# Nanobody mutations against a Chironomini MD-2-related lipid-recognition protein

The target was the MD-2-related lipid-recognition domain-containing protein from Chironomini.

Target sequence: MLKIIVSLILIFALTNGQETFWSACQNSNGVAPDLVESDACSGTLCQGQRGTVLRAEVTFTPRQNHNNLEVRVYATILGITVLLPSEPPHDNACNNIFHNNQQQQCPIVGQRQYLWIIDMLIPQSLPALSTRVRYEIWDGTTEVLCAMINAVLT

Starting nanobody, numbered sequentially rather than by an antibody scheme: QVQLQESGGGLEQAGDSLRLSCAASGLTLSDYTSGWFRQAPGKEREFVAYIKSDGGSTYYTNSVKGRFTISRDNAKNTVYLQMNSLKPEDTAVYYCARRPASKFGILDDRYPYWGQGTQVTVSS

Predicted structure:
């Protein structure tokens, strides 16, 4: 009886204003996002049309200062992980970083909240299936940010 | 014509609570995401919170999370910001804003409609 009540409360809380299409990465030293938004994403999934560009806006708070923010994006489909191509200016988050409505340049400052804007081409070559997408930002060998995104490709 | 009007600002002491209201005419809440922004003297305007057109999806900037609550009343076409545990750092002019449901983001250029602002002052 208590387990049922706790489970119902958790379900209600999850459906009452929480977006679940994104989450923190397991086994990552990077921070998780504070918020992820996209017009392609709501609830539990993002819907991505292959051959089109998906824009995401990611808010995060780095632990320390960083001079470089290299972007790496991986898709896992049917247990196979591939690195997606990144093109300038979206191959480096320093090119699209904001604080308090002002575009900034690197270095970014630790413990300060930033908004990162990324346009991601969804390759036509991917199968039209469900996928998990891993977004990583790196400063050399230091992982800065990692996020998981649940998507269905069409 | 769309008009937004904030009310409820004032002088409070640290630790007190205050509720701001934003009444709208010329648009309905079901078509818009409603946001609150604030601007302290000499600083850039910053995002505080939003509530999406579905009425359940909210987001708060880190400095107010757990202390402020955004809500809405569709019958009154009004959005509220409940501000608890006020700090001197919350002193600012507070603006309500509206963004079409088809838009997203927390940057102020996503919000075409703005109120005039209401002053909140928190003394220690």
């Amino acid at each position: 009886m208590l387990k049922i009540i706790v489970s119902l409360i958790l379900i209600f809380a999850l459906t009452n204003g929480q977006e679940t299409f994104w989450s923190a990465c397991q086994n990552s030293n990077g921070v998780a996002p504070d918020l992820v938004e996209s017009d392609a994403c709501s609830g539990t999934l993002c819907q991505g049309q292959r051959g089109t560009v998906l824009r995401a806006e990611v808010t995060f708070t780095p632990r320390q200062n960083h001079n470089n923010l290299e972007v790496r994006v991986y898709a896992t489909i049917l247990g196979i992980t591939v690195l997606l191509p990144s093109e300038p200016p979206h191959d480096n988050a320093c090119n699209n970083i904001f604080h308090n409505n002002q575009q900034q340049q690197c270095p970014i400052v630790g413990q300060r909240q930033y908004l990162w804007i990324i346009d991601m081409l969804i390759p036509q070559s991917l199968p039209a299936l469900s996928t998990r997408v891993r977004y990583e930002i790196w400063d050399g060998t230091t992982e800065v940010l990692c996020a998981m995104i649940n998507a269905v490709l069409t | 014509q769309v008009q937004l009007q904030e009310s409820g600002g004032g002088l409070e002491q640290a630790g007190d609570s205050l509720r701001l209201s934003c009444a709208a005419s010329g648009l309905t809440l079901s078509d818009y995401t409603s946001g609150w922004f604030r601007q302290a003297p000499g600083k850039e305007r910053e995002f505080v919170a939003y509530i999406k057109s579905d009425g359940g999806s909210t987001y708060y900037t880190n400095s107010v999370k757990g202390r402020f609550t955004i809500s809405r009343d569709n019958a009154k076409n009004t959005v509220y910001l409940q501000m608890n545990s006020l700090k001197p750092e919350d002193t600012a002019v507070y603006y309500c804003a509206r963004r079409p449901a088809s838009k997203f983001g927390i940057l102020d250029d996503r919000y075409p409609y703005w109120g005039q602002g209401t002053q909140v002052t928190v003394s220690s």

All structures and binding effects described here came from computational prediction, and none was measured in the laboratory.

## F104L

Binder mutation F104L, in CDR3, was predicted to diminish binding sharply relative to the starting design. F104 had rested against target E37, S38, D39, R55 and E57, a polar patch spanning strand and loop residues. Leucine kept the hydrophobic character but lacked the flat ring, and the nanobody could no longer be placed reliably on the target.

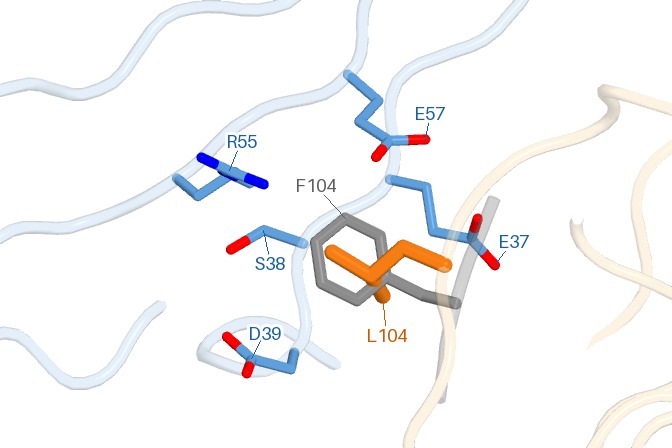
F104L beside target E37, S38, D39, R55 and E57, with the old side chain in gray, the new one in orange and target residues in blue. Each close-up shows one of several predicted models, with close polar atoms joined by dashes; the discussion ignores those that don't recur across predictions.

## R110W

With R110W in the binder's CDR3, predicted affinity fell far below that of the starting design. R110 had formed a salt bridge with target E57 while lying near the like charge of target R55. Tryptophan could offer neither charge interaction, and no dependable binding mode emerged, suggesting that the attraction had mattered more than the repulsion.

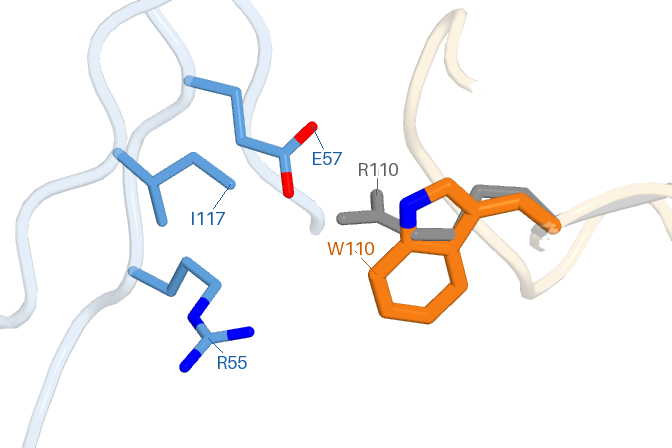
R110W laid onto the earlier design's pose, with target R55, E57 and I117.

## F104I

The CDR3 variant F104I was expected to be a stronger binder than the starting design and became the current lead. Isoleucine stayed against target E37, S38 and E57 but gave up the ring's contacts with D39 and R55.

The reduced contact did not itself explain the gain. Since leucine, an isomer of isoleucine, had fared badly, shape probably mattered more than size alone: branching next to the backbone may have suited this patch or steadied the loop.

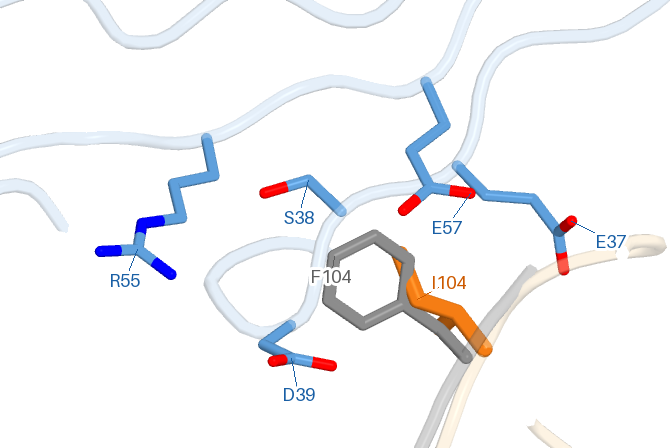
F104I with target E37, S38, D39, R55 and E57.

## Y50R

Predicted affinity fell when Y50R was added to CDR2 of the F104I lead, and the mutation was dropped. Binder Y50 had both packed against and hydrogen-bonded to E37, on a target strand. Arginine replaced these contacts with a salt bridge. Charge pairing by a flexible side chain apparently did not make up for the tyrosine, perhaps because binder R99 already paired with the same glutamate.

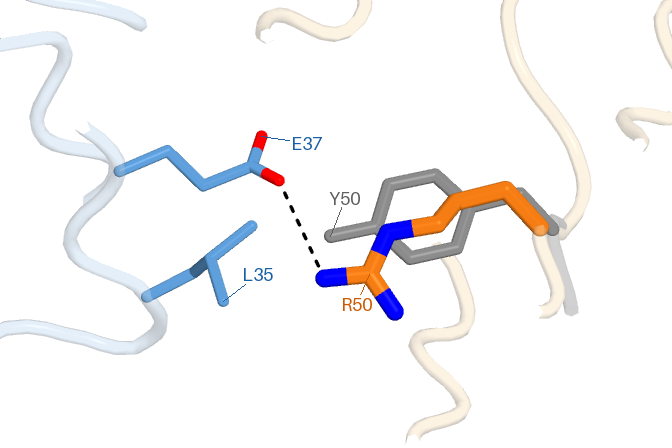
Y50R near target L35 and E37.

## S102P

S102P, in the binder's CDR3, was expected to give a much weaker binder than the current lead. S102 had only grazed target D39, yet the proline variant had no well-defined position on the target. So slight a contact could not account for this. Proline restricts the backbone and removes its amide hydrogen, which may have distorted the loop.

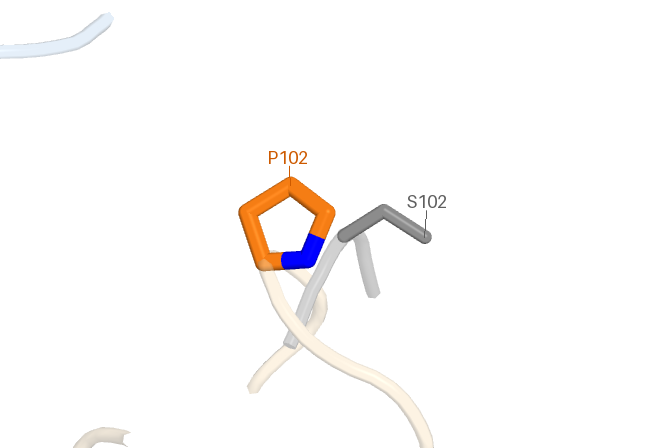
S102P laid onto the earlier design's pose, with no target residue close enough to draw.

## I104N

Binder mutation I104N brought a steep fall in predicted affinity. In the current lead, this CDR3 isoleucine lay against target E37, S38 and E57, whereas asparagine left the docking uncertain. Although the patch was polar, a polar side chain of similar size did not suit it, possibly because the packing relied on the carbon portions of the target side chains.

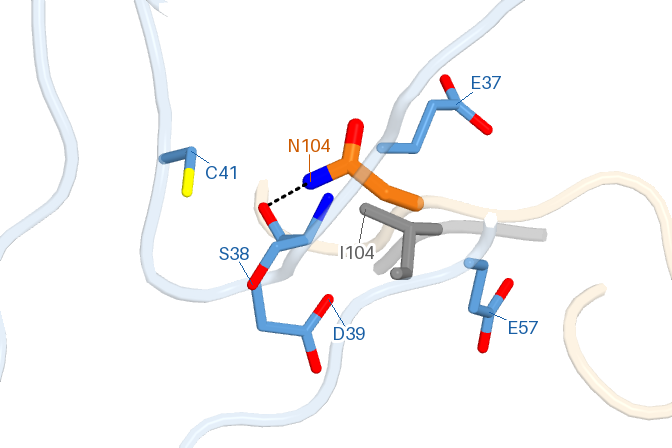
I104N among target E37, S38, D39, C41 and E57.

## S102D

The CDR3 mutation S102D was predicted to diminish binding greatly. Binder S102 had made only glancing contact with target D39, and with aspartate there was no convincing arrangement of the complex. The new negative charge may have been repelled by D39 and its acidic neighbours, though a change in loop shape was also possible.

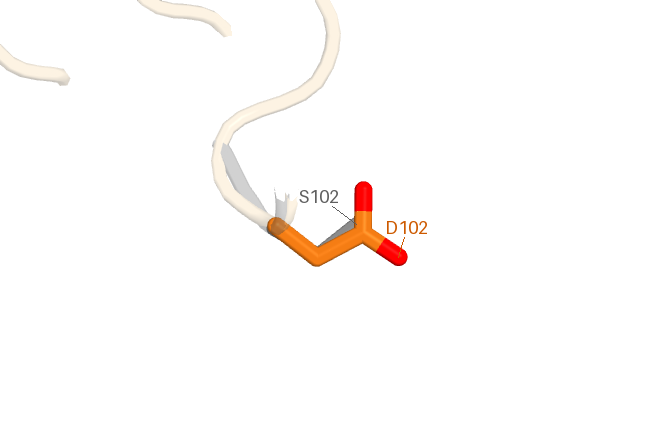
S102D superimposed on the earlier design's pose, with no target residue near enough to show.

## Y59Q

The CDR2 variant Y59Q was expected to be a far weaker binder. In the current lead, binder Y59 lay against target strand residues D34 and L35 and hydrogen-bonded to target T59 and Q113. Glutamine can also form hydrogen bonds, but it yielded no reliable complex, pointing to the ring's packing as the likely loss.

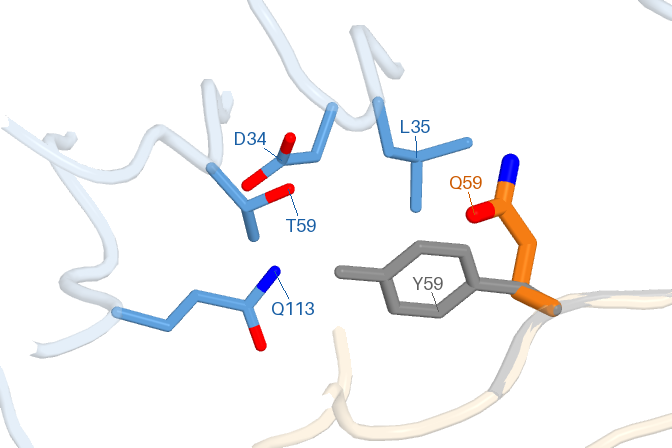
Y59Q laid onto the earlier design's pose, with target D34, L35, T59 and Q113.

## R110Y

Predicted affinity dropped heavily with R110Y in the binder's CDR3. The current lead's R110 paired with E57 on a target strand, while the tyrosine variant could not be positioned with confidence. As with tryptophan, a neutral aromatic side chain seemed a poor substitute for a long, positively charged one.

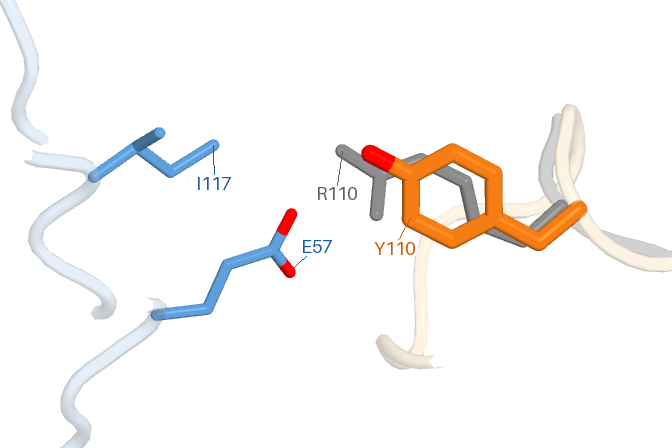
R110Y overlaid on the earlier design's pose, beside target E57 and I117.

## R99H

R99H, also in CDR3, was predicted to weaken binding severely. Binder R99 had made a salt bridge with target E37, and with histidine the binding mode was unresolved. Being shorter and mostly uncharged at neutral pH, histidine probably could not maintain that pairing.

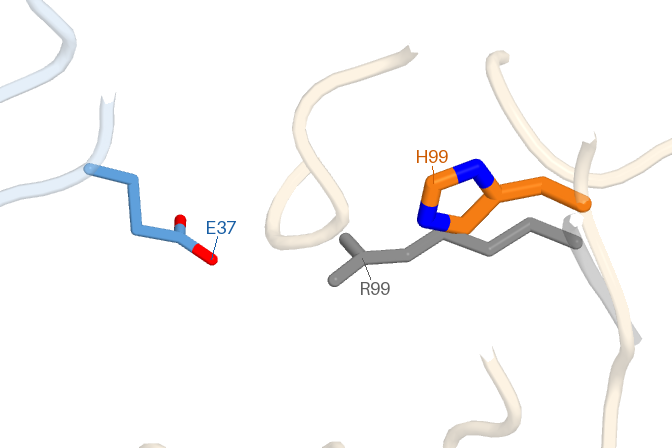
R99H next to target E37.

## S102T

Predicted affinity was essentially unchanged by S102T, so the current lead kept its CDR3 serine. Threonine brushed target D39 just as serine had. Taken with the proline and aspartate variants, this suggested that binder position 102 tolerated a small, neutral hydroxyl side chain while contributing little direct contact.

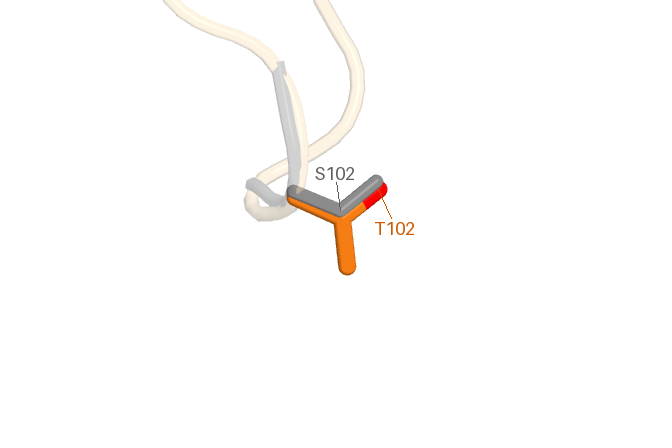
S102T, with no target residue close enough to appear.

## I106L

The CDR3 variant I106L was expected to be a much weaker binder than the current lead. Binder I106 had lightly touched target E37, T59, N101 and L115, whereas leucine made similarly faint contact with L35, E37, E57 and T59.

Two CDR2 interactions also disappeared: the salt bridge from binder K52 to target E19, and the hydrogen bond from binder Y59 to target T59. Moving a single side-chain branch may therefore have shifted how the whole nanobody sat.

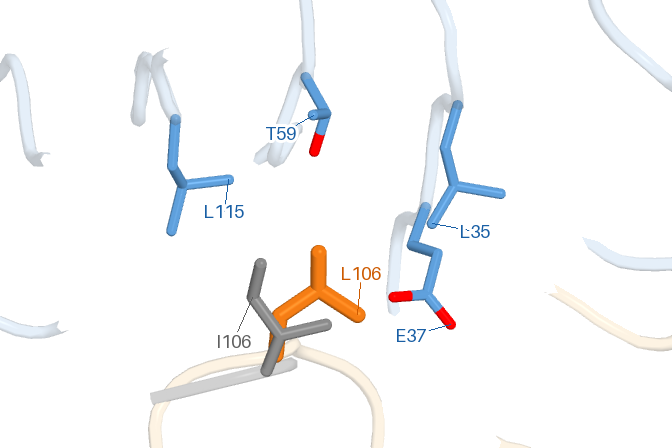
I106L with target L35, E37, T59 and L115.

## P112V

Binder mutation P112V left predicted binding about level and was not carried forward. Neither proline nor valine made persistent contact with the target, and this part of CDR3 apparently did not depend on proline's rigidity.

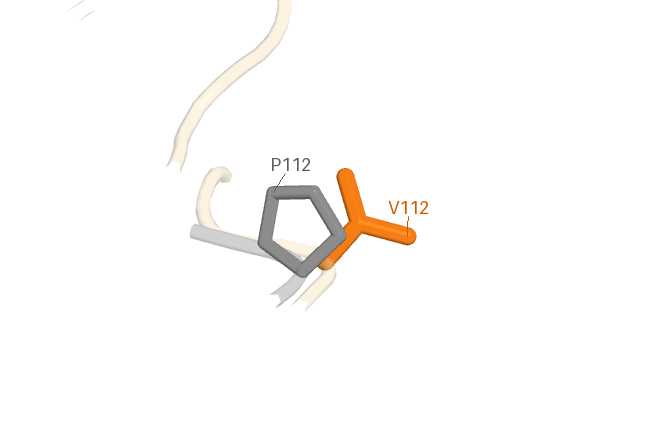
P112V, with no target residue within drawing distance.

## R110H

With R110H, predicted affinity fell far below the current lead's. The mutation removed the CDR3 arginine that paired with target E57, and no trustworthy placement was found. Tryptophan, tyrosine and histidine all lack arginine's dependable positive charge, so loss of the salt bridge was a plausible common cause.

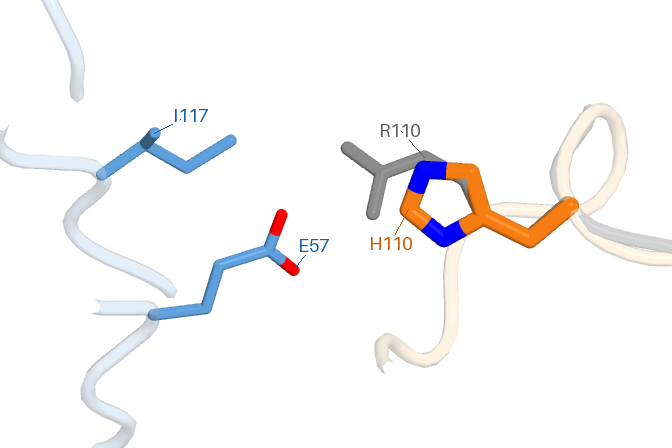
R110H laid onto the earlier design's pose, near target E57 and I117.

## Y59F

Y59F, in the binder's CDR2, was predicted to boost binding substantially and joined F104I in the current lead. Phenylalanine retained the packing against target D34 and L35. It lost tyrosine's hydrogen bonds to target T59 and Q113, but now packed against T59. Binder framework residue N62 also gained a backbone hydrogen bond to target Q113.

Alongside Y59Q, this suggested that the ring was the useful part of the tyrosine. Removing the hydroxyl may have let the neighbouring framework settle closer to the target.

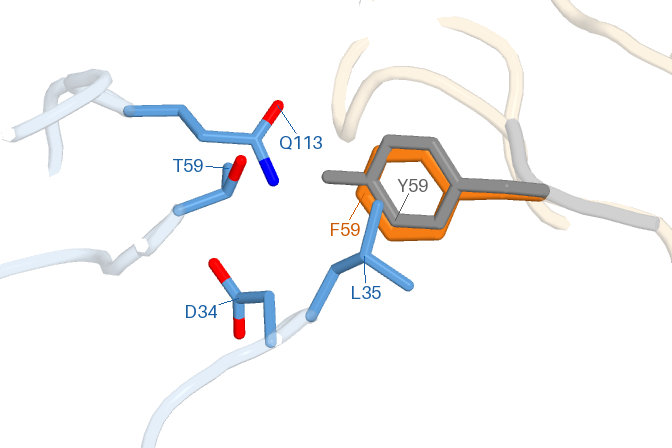
Y59F with target D34, L35, T59 and Q113.

## F104I with Y59F

The best design overall carried F104I and Y59F and was expected to be a far stronger binder than the starting nanobody. Its interface was modelled with confidence.

Final sequence: QVQLQESGGGLEQAGDSLRLSCAASGLTLSDYTSGWFRQAPGKEREFVAYIKSDGGSTFYTNSVKGRFTISRDNAKNTVYLQMNSLKPEDTAVYYCARRPASKIGILDDRYPYWGQGTQVTVSS

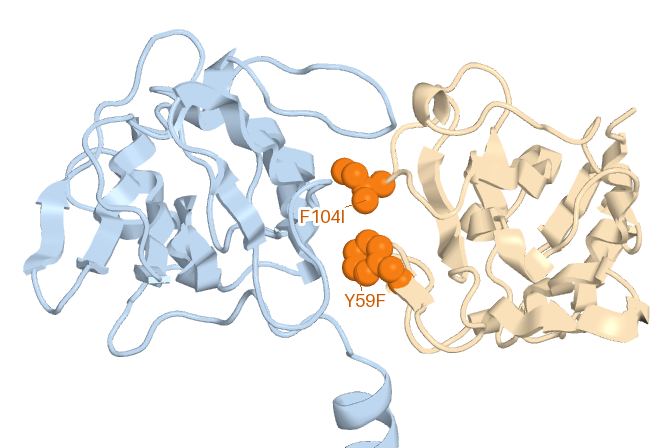
The whole final complex, with the target in pale blue, the binder in pale orange and the F104I and Y59F side chains as orange spheres.

## What the target wanted from a binder

The predictions favored closely fitted hydrophobic side chains on the binder: phenylalanine at 59 against target D34, L35 and T59, and isoleucine at 104 against target E37, S38 and E57. They also favored keeping the partners of the target's glutamates, with binder Y50, R99 and the G105 backbone engaging E37, and binder R110 pairing with E57 despite the nearby target R55.

Other final contacts were not tested by mutation. Binder K52 paired with target E19, binder L107 lay against target F98 and L115, and binder D108 hydrogen-bonded to target N101. In the binder's framework, E44, R45 and E46 met the target's N100–Q102 loop, while T61 and N62 hydrogen-bonded to target Q113.

On the binder, the predictions disfavored replacing R99 or R110 with the ring-bearing residues tried, trading the rings at 50 and 59 for flexible polar chains, and placing proline or aspartate at 102. Asparagine at 104 was also costly, as was leucine at either 104 or 106, where side-chain shape appeared to matter as well as hydrophobicity.